Client: The target is exosome complex component Csl4 from Archaeoglobus fulgidus.

Target sequence: MRFVMPGDRIGSAEEYVKGEGVYEEGGELFAAVAGKLIIKDRVAKVESISPIPEIVKGDVVLGRVVDLRNSIALIEVSSKKGENRGPSNRGIGILHVSNVDEGYVKEISEAVGYLDILKARVIGDNLRLSTKEEEMGVLRALCSNCKTEMVREGDILKCPECGRVEKRKISTDYGKGEW

Starting minibinder: DELIKRLLKSAFKALAKYEKAADSEDLDYEKITIYYNVIYYSLRMLHAVMTDEQKEAFIKYLEEKKLPMVLQMFLSQ

Consultant: All structures and binding effects here are computed predictions, not experimental measurements.

Client: Does Y41E make this a better binder?

Consultant: No, it's predicted to be no different, so the starting design remains the current lead. On binder helix 2, Y41 rests against target P6 and S88. Glutamate keeps P6 and trades S88 for V33, which suggests the aromatic ring is dispensable.

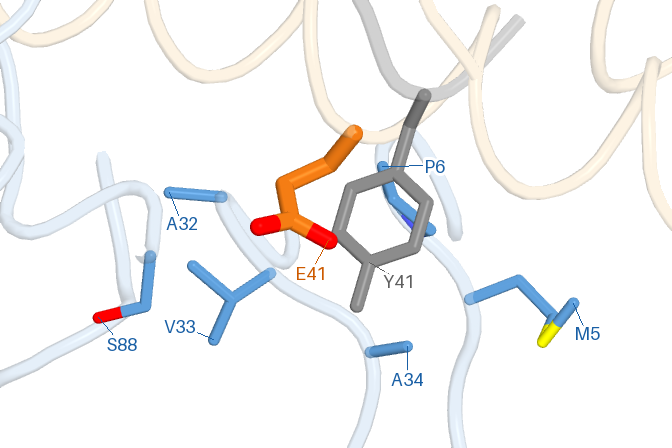
Y41E with target M5, P6, A32, V33 and S88, showing the old side chain in gray, the new one in orange and target residues in blue. Here and below, any dashes link polar atoms that lie close in one sampled model; a bond that most other predictions lack is treated as absent in the text.

Client: I'm tempted to drop S10T from the panel. Would I miss a better binder?

Consultant: No, predicted binding is about the same. S10, on binder helix 1, has no lasting contact, and threonine, with its extra methyl group, only grazes target P6 and G7. The swap is left out.

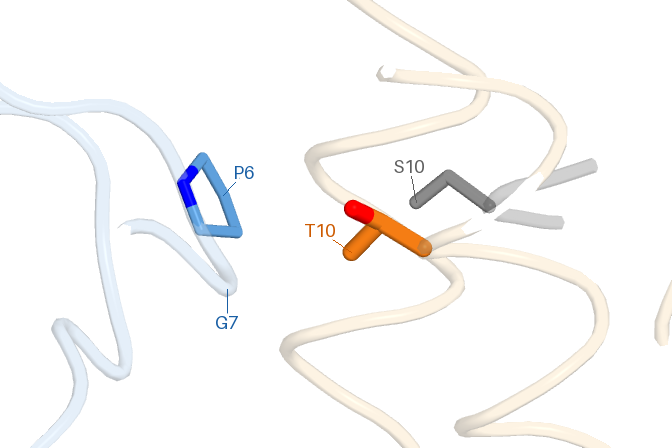
S10T with target P6 and G7.

Client: Quick question: does V38I+R44Q+Q72Y improve binding?

Consultant: Yes, predicted binding goes up, and this mutant becomes the current lead. On binder helix 4, Q72 only brushes target Y114, whereas Y72 lies against target R64, V66 and L115 and hydrogen-bonds to R64 and E76. A ring tipped with a hydroxyl plausibly suits that mix of greasy and charged surface. On helix 2, I38 adds target G7 to its P6 contact, while Q44 gives up target P87 but removes a positive charge near target R90. The swaps arrive together, so none earns sole credit.

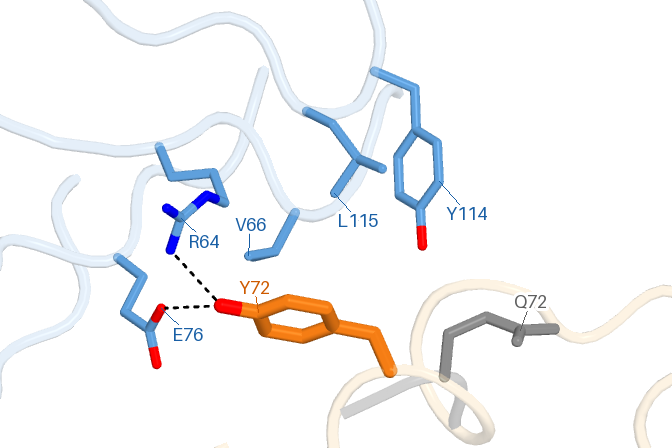
Q72Y with target R64, V66, E76, Y114 and L115.

Client: If S10T+Y41S+Y61E were adopted, would it be worth keeping?

Consultant: Not especially; modelled binding barely changes, and the current lead stays. Binder T10 meets target G7. The small S41 loses target M5, keeps P6, reaches V33 and hydrogen-bonds to the A32 backbone. Position 61, on helix 3, stays off the interface. Helix 1 gains contacts while helix 2 loses others, perhaps an even trade.

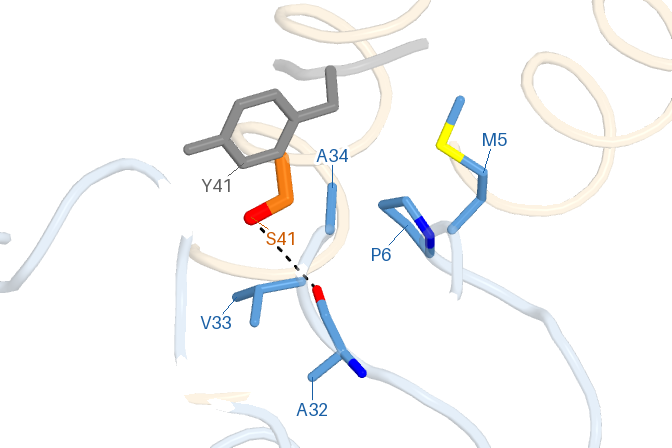
Y41S with target M5, P6, A32, V33 and A34.

Client: Does Y41S+F58L+L71V+M73I make a better binder?

Consultant: Yes, it's predicted to, and all four swaps join the current lead. Binder S41 keeps target P6 and lets go of M5. Position 58 on helix 3 and positions 71 and 73 on helix 4 have no steady hold on the target before or after. Elsewhere, binder L27 gains target I72, while contacts with target L74 and V66 are lost. These changes don't clearly explain the gain; the helices may settle together differently.

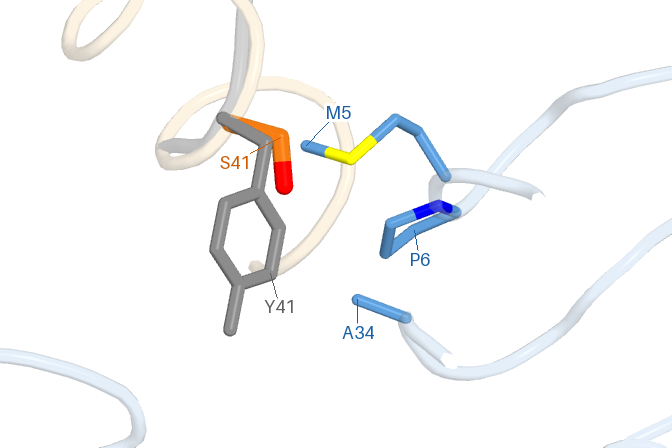
Y41S with target M5, P6 and A34.

Client: Would dropping K17G mean missing a better binder?

Consultant: No, it's expected to bind about the same, so K17 stays. Glycine removes the salt bridge from binder helix 1 to target E25. That bridge may be worth little, or new hydrogen bonds, from binder S10 to the target P6 backbone and binder Y40 to target R90, may compensate.

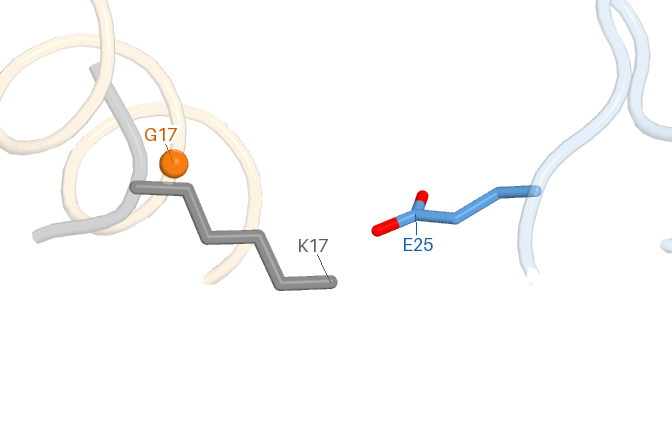
K17G with target E25.

Client: Does Y18N+D23N+K31L bind the target better?

Consultant: No, it's predicted to bind worse and is set aside. On binder helix 1, Y18 hydrogen-bonds to target D67 and leans on L74; the shorter asparagine loses both and bonds to R69. Binder N23 still holds target N70 but lacks the charge for D23's salt bridge to R69. On helix 2, K31L gives up only glancing contacts. The helix 1 losses are the likelier cause, though their effects can't be separated.

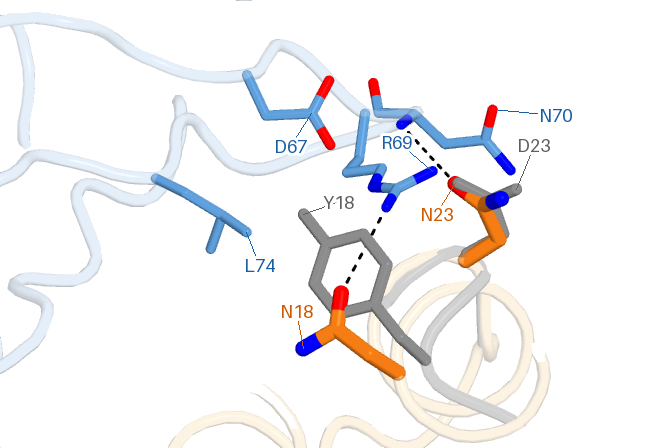
D23N and Y18N with target D67, R69, N70 and L74.

Client: Would S41Y+L58F+Y72N be worth keeping for binding purposes?

Consultant: No, computed binding declines. Binder N72 only skims the patch that Y72 covers, losing the hydrogen bonds to target R64 and E76 and the snug fit against V66 and L115. Binder Y41 regains target M5, and F58 stays off the interface. Asparagine may be too short and polar here, but the mutant also undoes two swaps from an earlier gain.

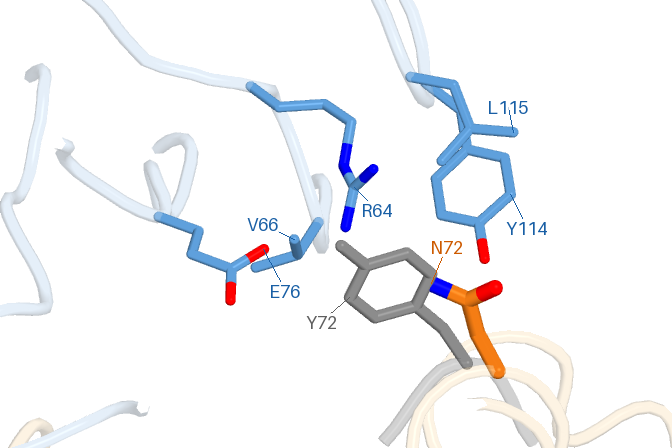
Y72N with target R64, V66, E76, Y114 and L115.

Client: Does I38V+P68K+Y72H make it a better binder?

Consultant: No, it's no different in the predictions, so the current lead holds. Binder H72 keeps target V66 and the E76 hydrogen bond but loses R64 and L115, so a smaller ring may do enough of the job. Binder V38 shifts from target P6 and G7 to Y23 and A32. On helix 4, K68 still touches target Y114, without P68's backbone hydrogen bond.

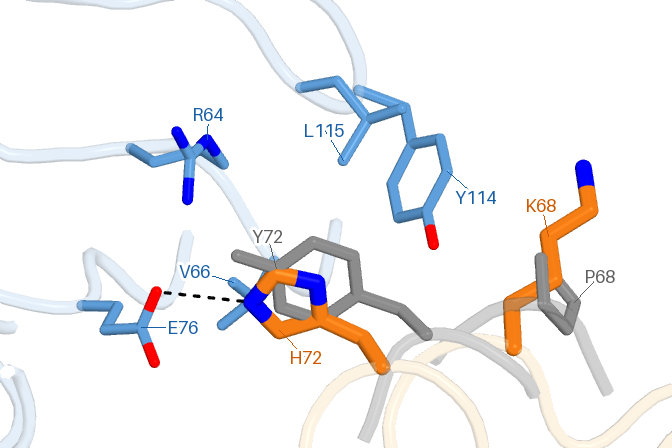
Y72H and P68K with target R64, V66, E76, Y114 and L115.

Client: I'm tempted to drop K17N+T33I+Y35R. Would that cost me a better binder?

Consultant: No, drop it; predicted binding declines slightly. Binder N17 loses the salt bridge to target E25, while R35 on helix 2 forms one in place of tyrosine's hydrogen bond. Binder I33 extends from target I92 to I94 and N126. However, binder D23's backbone bond to target N70 disappears, as do contacts from binder L27 to target I72 and binder Y29 to target N126. The local gains may come at their neighbours' expense.

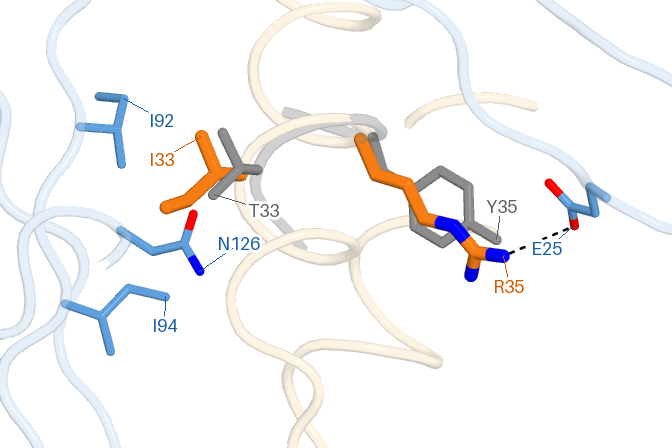
T33I and Y35R with target E25, I92, I94 and N126.

Client: Quick question: does Y72M improve binding?

Consultant: No, modelled binding stays about the same, and Y72 is retained. Methionine keeps only target V66, giving up the hydrogen bonds to R64 and E76. This single swap suggests that covering the hydrophobic V66 matters more than making those polar bonds.

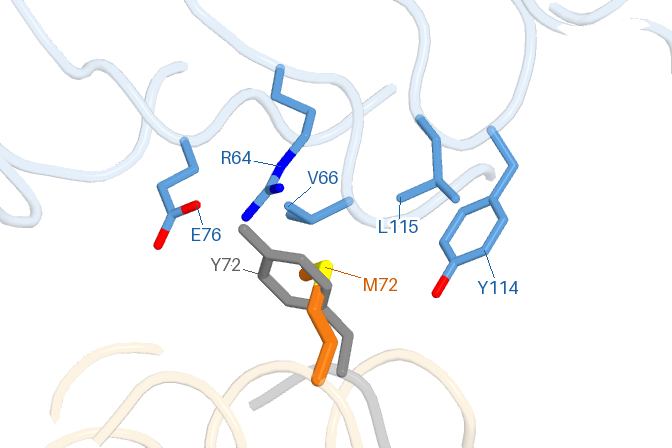
Y72M with target R64, V66, E76, Y114 and L115.

Client: If Q44R were adopted, would it be worth keeping?

Consultant: Not especially; predicted binding barely moves, so Q44 stays. Glutamine grazes target S88, and the longer arginine hydrogen-bonds to it. Since restoring the original residue costs nothing evident, R44Q probably doesn't drive the earlier gain.

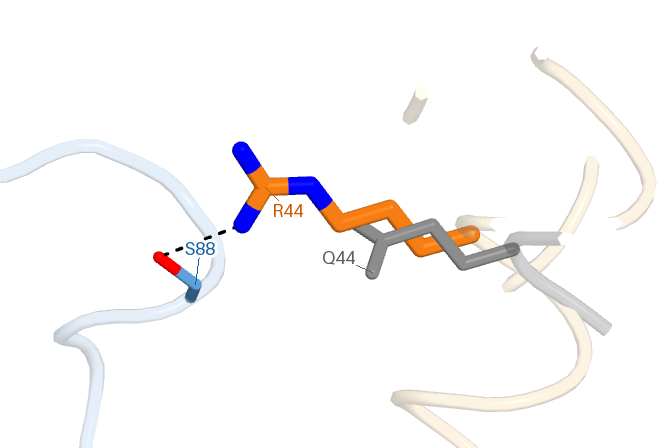
Q44R with target S88.

Client: Does N37D make a better binder?

Consultant: No, it's computed to be no different and isn't carried forward. On binder helix 2, N37 lightly touches target P6 and A32, whereas aspartate forms a salt bridge with R90. Meanwhile binder K17 loses its bridge to target E25, and binder I34 loses target Y23. Those losses, or the cost of stripping water from the charges, may cancel the benefit.

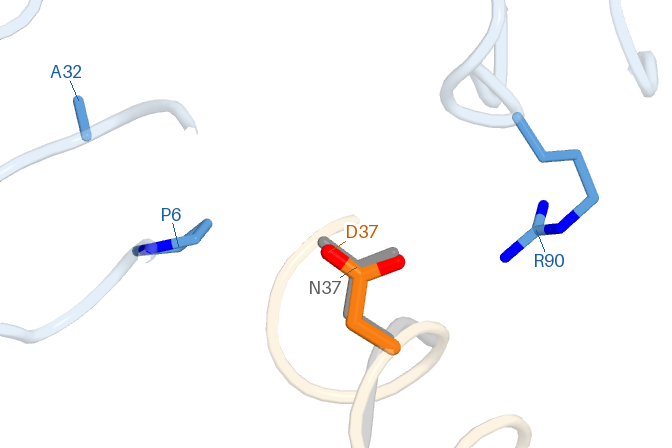
N37D with target P6, A32 and R90.

Client: If I drop E19R+Q44R+V71L+Y72H, am I missing a better binder?

Consultant: No, expected binding is about the same, and the current lead stands. On binder helix 1, R19 still lies against target R69, though it brings like charges together. Binder R44 and L71 make no stable target contact. Binder H72 again keeps target V66 and the E76 hydrogen bond, consistent with some freedom at that position.

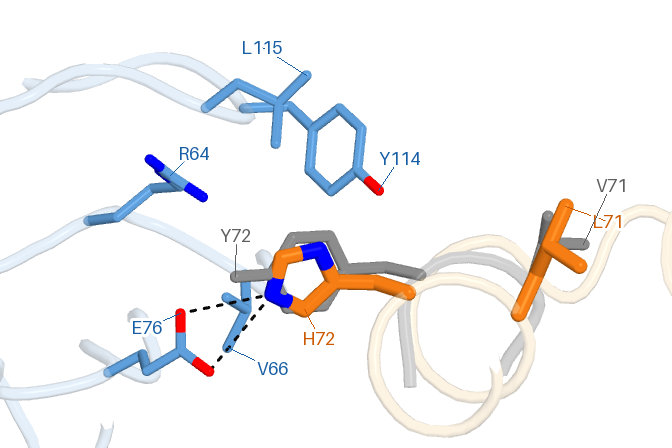
Y72H and V71L with target R64, V66, E76, Y114 and L115.

Client: Does E19R+A22Q+L27H+I34Y bind the target better?

Consultant: No, it's predicted to bind far worse and is discarded. In the current lead, binder E19 and A22 sit against target R69, loop residue L27 against target I72, and I34 on helix 2 against target Y23. The mutant can't be placed reliably on the target, so there are no new contacts to read. E19R is tolerated in the previous mutant, which hints at trouble from added bulk or polarity at the other positions.

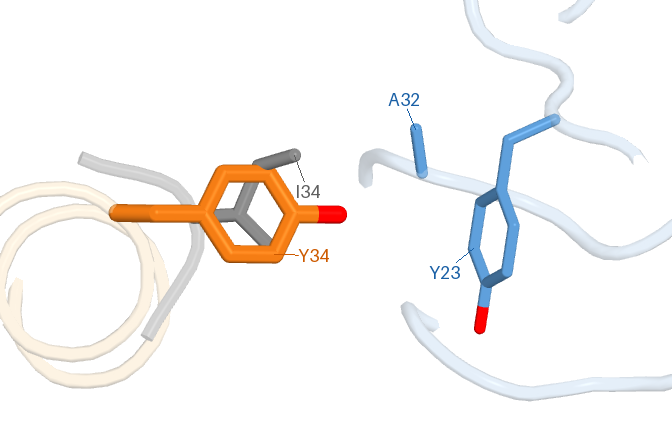
I34Y with target Y23 and A32.

Client: Would I34T+I38V+S41Y+Q44A be worth adopting?

Consultant: No, predicted binding declines with it. All four swaps lie on binder helix 2. T34 still meets target Y23, but offers less hydrophobic surface. V38 leaves target P6 and G7 for Y23, Y41 adds target V33 to P6, and A44 loses a faint touch on target S88. Trimming both isoleucines may loosen the fit, though the returning tyrosine could also contribute.

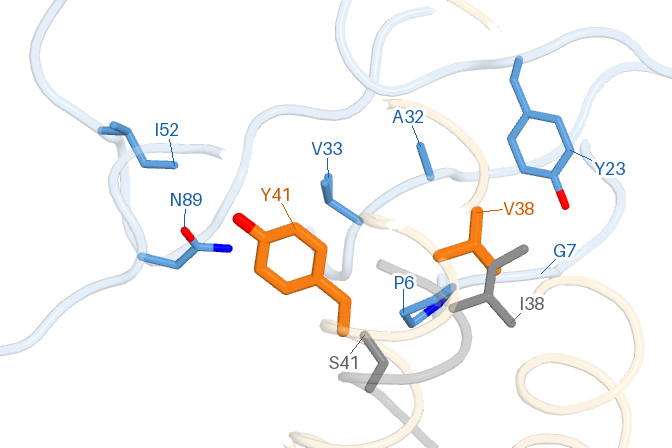
S41Y and I38V with target P6, G7, Y23, A32 and V33.

Client: Does P68K alone make a better binder?

Consultant: Yes, slightly, by prediction, and it becomes the current lead. Like proline, binder K68 rests on target Y114 and makes a backbone hydrogen bond to it. The only new contact is elsewhere, between binder Y40 and target N89, so the contacts offer little explanation.

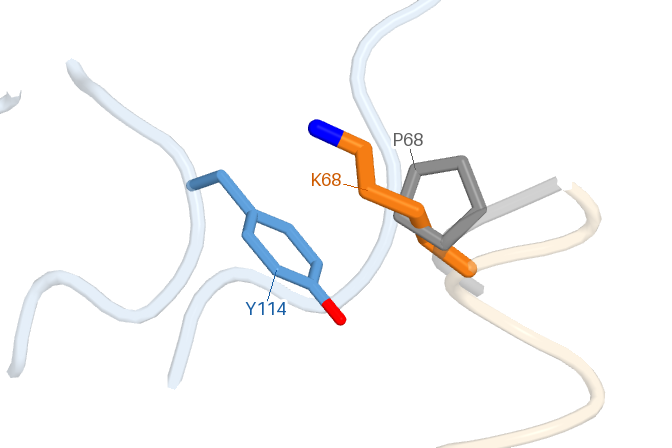
P68K with target Y114.

Client: Which design comes out best overall?

Consultant: The one carrying V38I+Y41S+R44Q+F58L+P68K+L71V+Q72Y+M73I. It's predicted to bind far better than the start, with a confidently modelled interface.

Final sequence: DELIKRLLKSAFKALAKYEKAADSEDLDYEKITIYYNIIYSSLQMLHAVMTDEQKEALIKYLEEKKLKMVVYIFLSQ

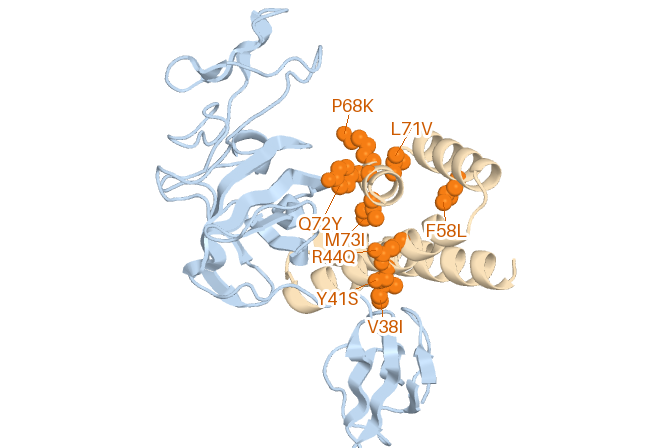
The whole final complex, with the target in pale blue, the binder in pale orange and side chains that differ from the start as orange spheres.

Client: So what does this target want from a binder?

Consultant: The predictions favor a side chain at binder position 72 that covers target V66. Tyrosine also bonds to target R64 and E76, but methionine does about as well, and histidine seems tolerated. Nearby, lysine at binder position 68 has a slight edge over proline against target Y114.

Along binder helix 2, they favor isoleucines at 34 and 38 against the target's P6, Y23 and A32 patch. Serine suffices at 41, though its benefit is never isolated. Binder Y29, I32 and Y36 cover target I94, I92 and L74, but no mutant tests them. On helix 1 and the following loop, they favor keeping Y18 against target D67 and L74, a small A22 and acidic D23 beside target R69, and a hydrophobic L27 on target I72, all inferred from combined swaps.

They argue against short polar residues at binder positions 18 and 72, shrinking both isoleucines, and adding bulk or polarity at 22, 27 and 34 together, again on evidence from combinations. Avoid chasing salt bridges for their own sake: neither adding one at binder position 37 nor removing one at 17 appreciably changes predicted binding.